# Shaping a minibinder against a Streptomyces bacteriocin

The starting design is an 84-residue minibinder that rests mainly on loops of its target, a lactococcin 972 family bacteriocin from Streptomyces venezuelae. Nothing here has been tested at the bench: structures and effects on binding are all predictions.

Target sequence: MAAAGLGTGNAMAADAGAGTAGASPARATATSGSSLVPAGSIHYSEEYQHDGLRNHLGNFWGDTPCNSGYVITGNVLGSWVGQISSFRTWSWCQANHRSGWNGTGDASGWWGGVNNYIGNWMNDRTRSVQFR

Starting binder: SLEEEIEELRREMERLSKEDTPEAEKEFFRLLPEFSDKLREAGIPFEILPPQEVEEDENGNRYRYVYLKVGDEVLKRRDYLGKQ

Structure prediction before any mutation:
């Protein structure tokens, strides 16, 4: 059960999964639903407050392609904490919703496409999302 | 005591796992993180395994199973994933 603290913290959290060969900190950026995903950026997911893709909270985006051998991690915005009930991935990504920050804690598993309900296990518990 | 709290949660979760209602499912999954936290505090090894299979019923409702393994005991609970 030892969740050694190595690799958690600002610079250390960017080094998520310390000891993972080949891992580098690929980051996803969360922006509110009123913000557009920047042109040329990779759109990872849409995240929603209610099941059925209702009440759009915002998006994750970044510069690292999914299926590239990297796990991409982004923290939700503070206003999203405890709110995510459904989501949709783009760009051939799978999303893994996590209960802790920086890709830590419990995991929903890797799911792609439209997910009309995240499940009762992770519903309203997400603090970070990982993409691959 | 921590041991009594663990046993109480185990009993309640087992009871809930036998009820086939949305309310029991939600309550089970509300208790599961608390239960795992107490197992961790007590030094009792456990795993919560990733979902292994999605099932779909005739109305398009989707489900997965979440597994909790404590020692040799495995408890599973169906978790609703919405309608596609």
């Amino acid at each position: 059960m030892a969740a050694a603290g190595l690799g958690t913290g600002n610079a250390m959290a960017a080094d998520a999964g310390a000891g993972t060969a080949g891992a580098s900190p690929a980051r996803a950026t969360a922006t509110s639903g009123s913000s557009l995903v920047p042109a040329g950026s990779i759109h990872y997911s849409e995240e929603y407050q209610h099941d059925g893709l209702r009440n759009h909270l915002g998006n994750f985006w970044g510069d690292t392609p999914c299926n590239s051998g990297y796990v991409i991690t982004g923290n939700v915005l503070g206003s999203w904490v405890g709110q995510i009930s459904s989501f949709r991935t783009w760009s051939w990504c799978q999303a893994n919703h996590r209960s802790g920050w920086n890709g830590t804690g419990d995991a929903s598993g890797w799911w792609g496409g439209v997910n009309n309900y995240i499940g009762n296990w992770m519903n309203d518990r997400t603090r970070s999302v990982q993409f691959r | 005591s921590l041991e009594e709290e663990i046993e109480e949660l185990r009993r309640e979760m087992e009871r809930l796992s036998k009820e086939d209602t949305p309310e029991a499912e939600k309550e089970f999954f509300r208790l599961l993180p608390e239960f795992s936290d107490k197992l961790r505090e007590a030094g009792i090894p456990f795993e919560i395994l990733p979902p292994q299979e999605v099932e779909e019923d005739e109305n398009g409702n989707r489900y997965r199973y979440v597994y909790l393994k404590v020692g040799d005991e495995v408890l599973k609970r169906r978790d609703y994933l919405g309608k596609q």

The binder's Phe29, Leu32 and Pro33 in helix 2, with Ile48 in strand 1, gather around target Trp121. Binder Glu25 hydrogen-bonds to target Asn120, and binder Asp79 to the backbone of target Asn120 and Trp121. Nearby, binder Pro51 and Val54 lie against target Trp111, while the binder's tail reaches target Asn116 and Tyr117.

Each step mutates the template, the best design so far, and is compared with it.

## Step 1: L32W/R40V

Problem: What happens when L32W and R40V are made together in the binder's helix 2?

Solution: The pair is predicted to be strongly deleterious and is dropped. Leu32 rests on target Trp121, while Arg40 has no lasting contact, and the variant cannot be placed reliably. A bulky indole may crowd the site, but either mutation could be responsible.

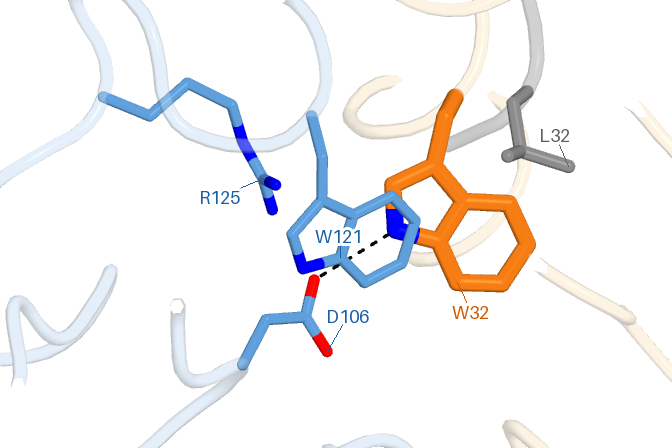
Binder mutation L32W near target Asp106, Trp121 and Arg125, with the old side chain gray, the new one orange and target residues blue. Throughout, dashed lines are the polar contacts of just the one model drawn; some don't hold up in repeat predictions, and the text doesn't count them.

## Step 2: G82E

Problem: How does G82E, in the binder's tail, fare?

Solution: It is computed to be favorable and enters the template. Glycine and glutamate both merely graze target Tyr117. However, binder Lys83 now settles against target Asp51 and Tyr117, and binder Asp79 against target Trp121. Replacing a flexible glycine may steady the tail.

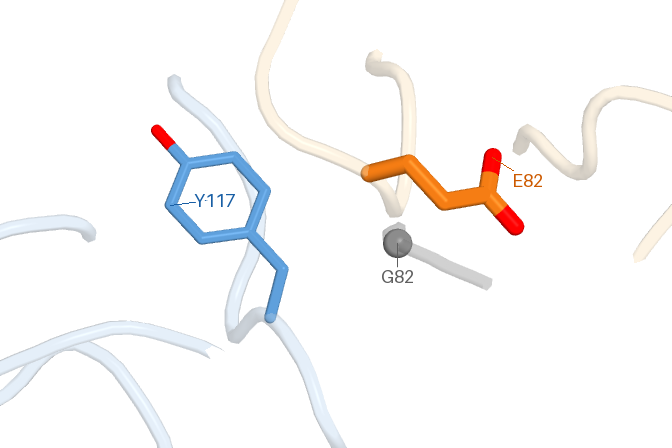
G82E beside target Tyr117.

## Step 3: K26L

Problem: What does K26L do in helix 2?

Solution: The mutation is predicted to be highly deleterious, so Lys26 stays. The lysine only brushes target Asn120, yet with leucine no dependable binding mode emerges. So faint a contact does not explain the loss.

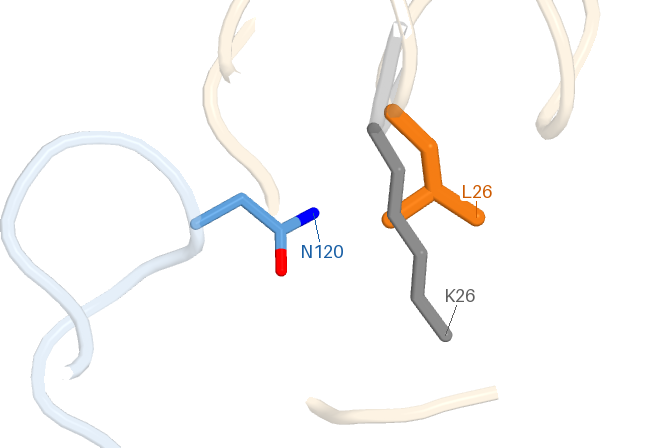
K26L beside target Asn120.

## Step 4: Y80F

Problem: Y80F removes a hydroxyl from strand 4; what follows?

Solution: The result is computed to be unfavorable, and tyrosine is retained. In this template and the variant, the ring only skims target Tyr117, Gly119 and Asn120. The contacts do not reveal what the hydroxyl contributes.

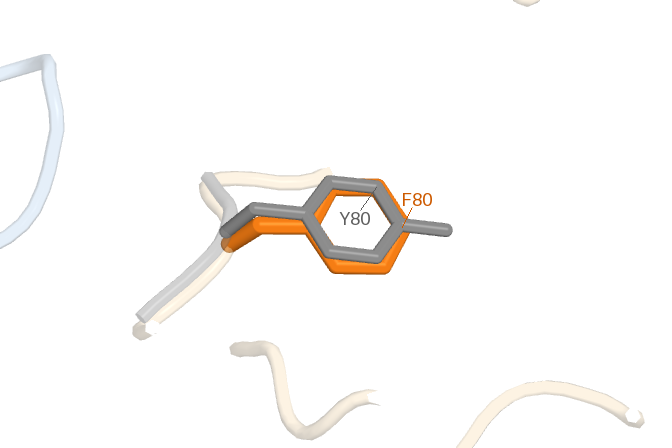
Y80F, with no target residue near enough to draw.

## Step 5: Q52S

Problem: What comes of Q52S, in the loop after strand 1?

Solution: Serine is predicted to be very deleterious and is discarded. Gln52 lightly touches target Trp111, whereas the variant's position on the target is uncertain. Glutamine's reach and amide may both matter, although this light contact is weak evidence.

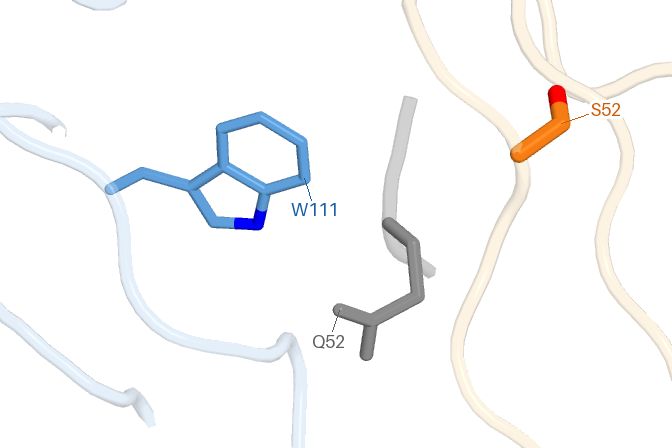
Q52S near target Trp111, with the variant overlaid on the earlier pose.

## Step 6: K83E

Problem: How does the tail respond to the charge reversal K83E?

Solution: The reversal is computed to be strongly unfavorable, leaving the template unchanged. Lys83 lies against target Asp51 and Tyr117, and the glutamate variant finds no convincing placement. Repulsion between the new carboxylate and target Asp51 is a plausible cause.

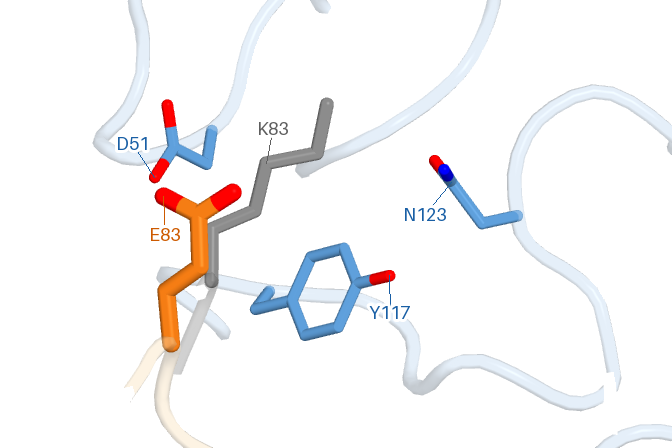
K83E near target Asp51, Tyr117 and Asn123.

## Step 7: I48L

Problem: What is the effect of I48L in strand 1?

Solution: This swap is predicted to be deleterious, and Ile48 remains. Both isomers contact target Trp121. The variant even adds contacts, from binder Pro50 and Arg64 to target Ser108 and from binder Gln52 to the backbone of target Trp110, so the contacts do not account for the decline. Isoleucine's beta branching may suit the strand better.

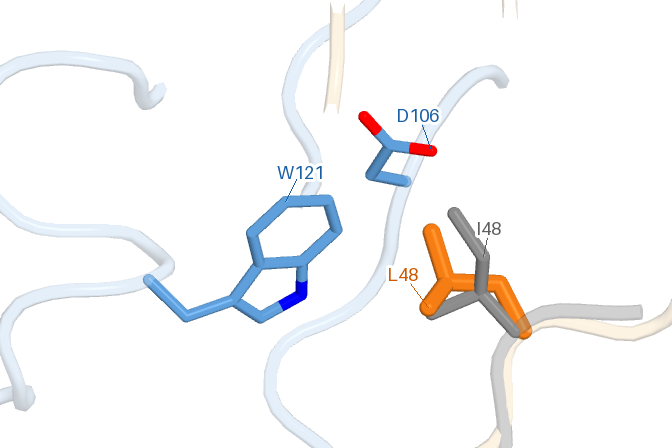
I48L near target Asp106 and Trp121.

## Step 8: P50F

Problem: What happens with P50F, just beyond strand 1?

Solution: Phenylalanine is computed to be highly unfavorable and is not kept. Pro50 just reaches target Ala107 and Gly109, and the variant has no trustworthy pose. A large, rigid ring may not fit so close to the target's backbone.

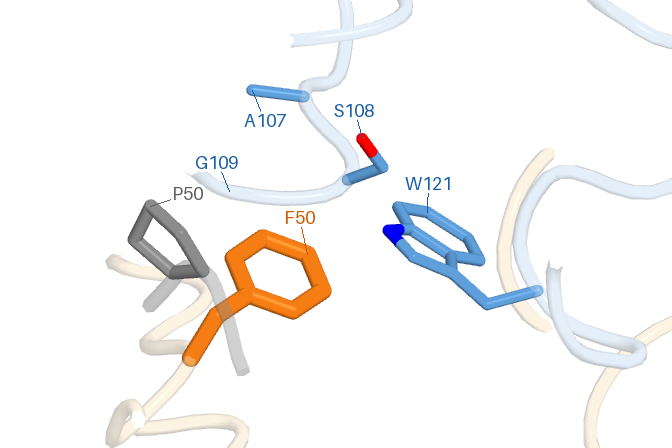
P50F near target Ala107, Ser108, Gly109 and Trp121, with the variant overlaid on the earlier pose.

## Step 9: F29Q

Problem: How does F29Q play out in helix 2?

Solution: The prediction is strongly deleterious, so Phe29 is retained. Its ring presses against target Asn120 and Trp121, and with glutamine the complex is no longer modelled with confidence. A flexible amide probably cannot replace that broad nonpolar face.

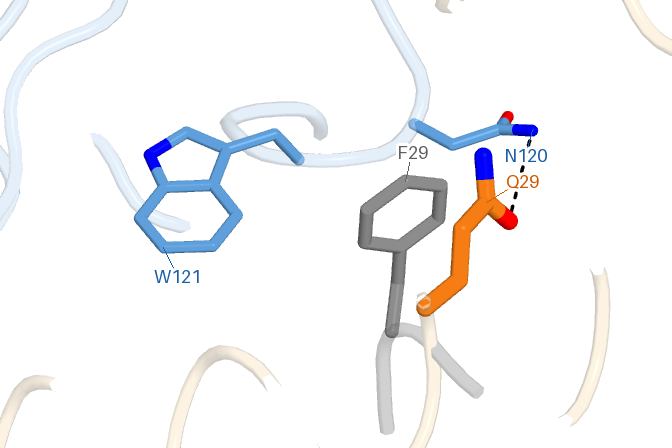
F29Q beside target Asn120 and Trp121.

## Step 10: P50I/L81M

Problem: What do the loop mutations P50I and L81M do together?

Solution: They are predicted to be beneficial, and both join the template. The binder shifts: Ile50 nestles against target Ser108, and Met81 forms a backbone-to-backbone hydrogen bond with target Tyr117, where the old residues made only glancing contacts. Binder Gln52 gains packing on target Trp111, while binder Asp79 loses its packing on target Trp121. The new seating may explain the gain, but neither mutation can be credited alone.

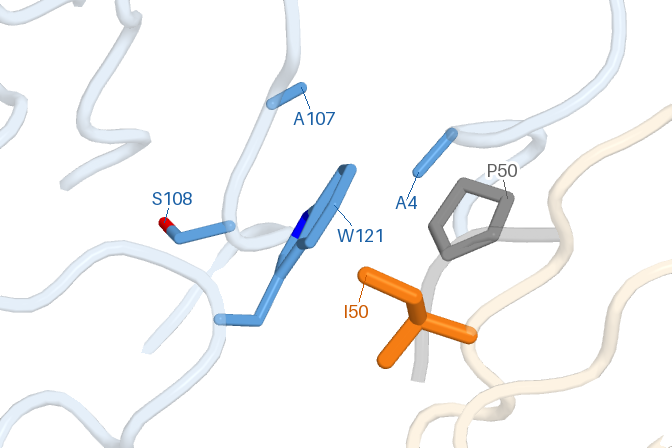
P50I near target Ala4, Ala107, Ser108 and Trp121, with the old binder overlaid on the new pose.

## Step 11: F29Y/E47A

Problem: What results from F29Y in helix 2 plus E47A in strand 1?

Solution: This combination is computed to be very unfavorable and is set aside. Phe29 sits on target Asn120 and Trp121, Glu47 grazes target Gly5 and Leu6, and the variant cannot be positioned with confidence. The added hydroxyl may disturb a snug site, though the lost glutamate could also matter.

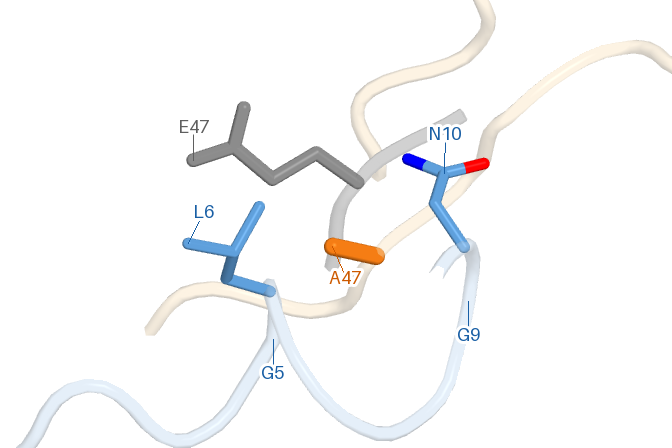
E47A near target Gly5, Leu6, Gly9 and Asn10, with the variant overlaid on the earlier pose.

## Step 12: L32N/E82Y

Problem: How does L32N in helix 2 fare alongside E82Y in the tail?

Solution: Together they are predicted to be strongly deleterious, and neither is kept. Asn32 still meets target Trp121, and Tyr82, like glutamate, hardly reaches target Tyr117. The binder moves, bringing its Asp79 against target Asn120. Asparagine may be a poorer partner for the indole than leucine, but the two effects cannot be separated.

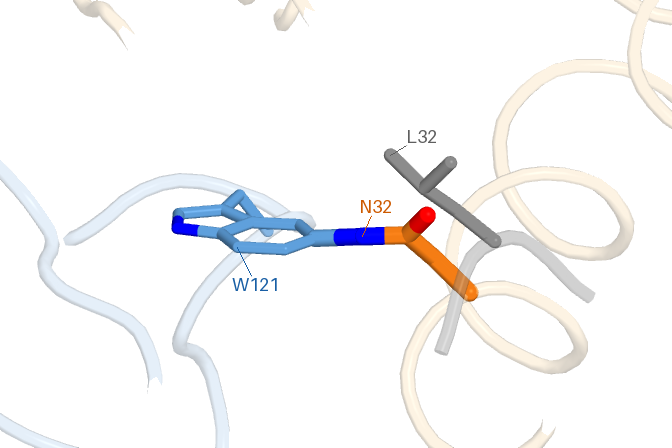
L32N beside target Trp121.

## Step 13: E53M

Problem: What does E53M do in the loop after strand 1?

Solution: Methionine is computed to be favorable and is carried forward. Glu53 brushes target Met1, whereas Met53 brushes target Trp111. Such light contacts explain little, though an uncharged, hydrophobic side chain may be more at home near the tryptophan.

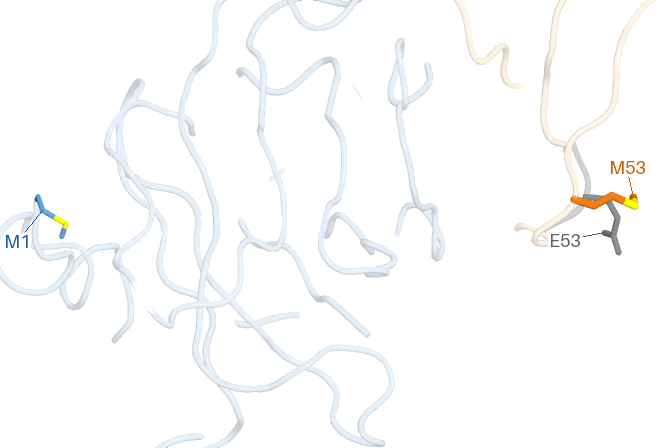
E53M near target Met1.

## Step 14: F29L/K83R

Problem: What follows from F29L in helix 2 with K83R in the tail?

Solution: The pair is predicted to be highly deleterious, so the template stands. Arg83 keeps lysine's contact with target Tyr117 and forms a salt bridge with target Asp51. Target Asp106 gains a salt bridge with binder Arg40, but also a like-charged neighbor in binder Asp37. Leu29 contacts target Asn120 without the old ring's hold on Trp121, and binder Glu25 lets go of target Asn120. These losses may outweigh the salt bridges, although neither mutation is tested alone.

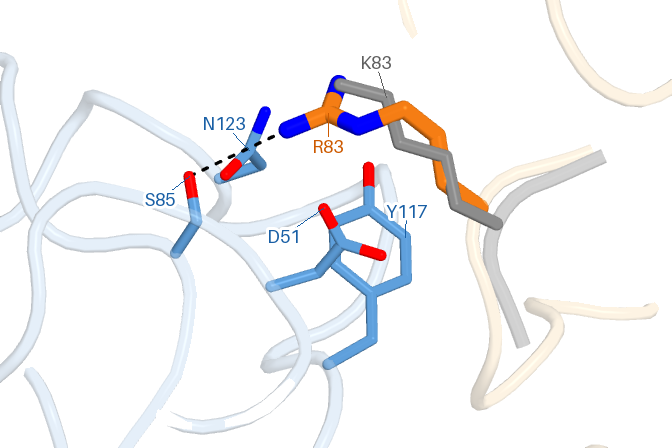
K83R near target Asp51, Ser85, Tyr117 and Asn123, with the old binder overlaid on the new pose.

## Step 15: M53L

Problem: How does M53L compare with the template?

Solution: This loop mutation is predicted to be neutral, and Met53 stays. Both side chains only skim target Trp111, which suggests that hydrophobic character matters more here than exact shape.

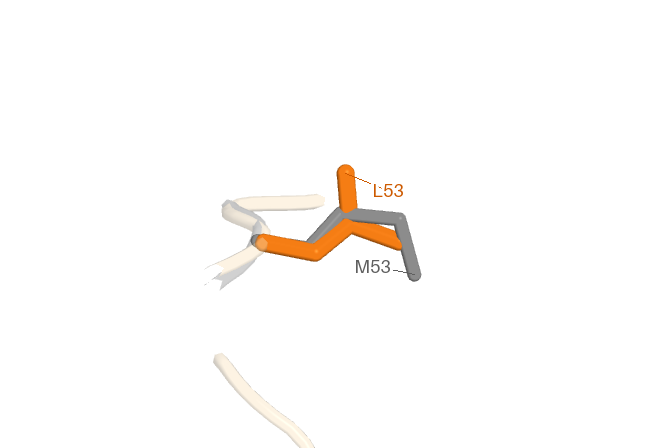
M53L, with no target residue near enough to draw.

## Step 16: Q52Y/E82R

Problem: What happens when the loop mutations Q52Y and E82R are combined?

Solution: The outcome is computed to be strongly unfavorable, and both are dropped. Tyr52 still leans on target Trp111 but lacks Gln52's hydrogen bond to the backbone of target Trp110. Arg82, like glutamate, just grazes target Tyr117. The missing bond or the reversed charge could be responsible.

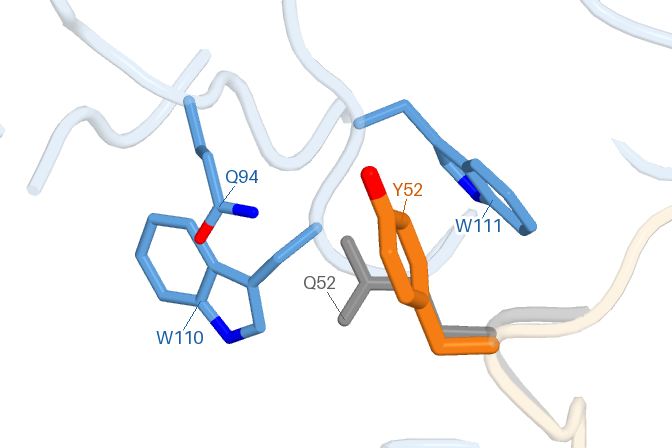
Q52Y near target Gln94, Trp110 and Trp111, with the old binder overlaid on the new pose.

## The final design

The best design is the template from step 13, carrying P50I/E53M/L81M/G82E. It is predicted to be far better than the start, and its interface is modelled with confidence.

Final binder: SLEEEIEELRREMERLSKEDTPEAEKEFFRLLPEFSDKLREAGIPFEILIPQMVEEDENGNRYRYVYLKVGDEVLKRRDYMEKQ

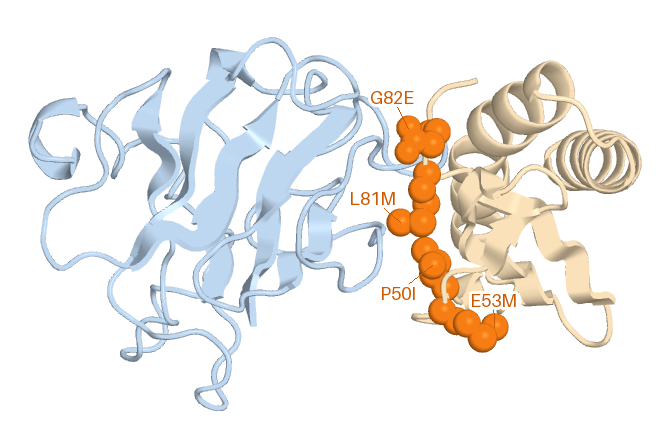
The final complex, with the target pale blue, the binder pale orange and side chains that differ from the start as orange spheres.

## What this target wants

Around target Trp121, the predictions favor nonpolar packing from binder Phe29, Leu32, Pro33 and Ile48. Binder Glu25 and Asp79 supply the polar anchors, hydrogen-bonding to target Asn120 and to the backbone of target Asn120 and Trp121, respectively.

Along target Ser108 to Trp111, they favor binder Ile50 (tested only with Met81), Gln52 for its hydrogen bond and packing, and methionine or leucine at 53. Binder Val54 and Arg64 also rest on target Trp111, with the arginine bonding to the backbone of target Ile118. In the binder's tail, the preferred arrangement has Met81's backbone paired with target Tyr117, glutamate at 82, and lysine at 83 facing target Asp51.

The predictions argue against a polar replacement for binder Phe29, a bulky ring at 50, serine at 52 and an acid at 83. They also caution against K26L, I48L and Y80F, which shows that even peripheral or conservative mutations can be costly.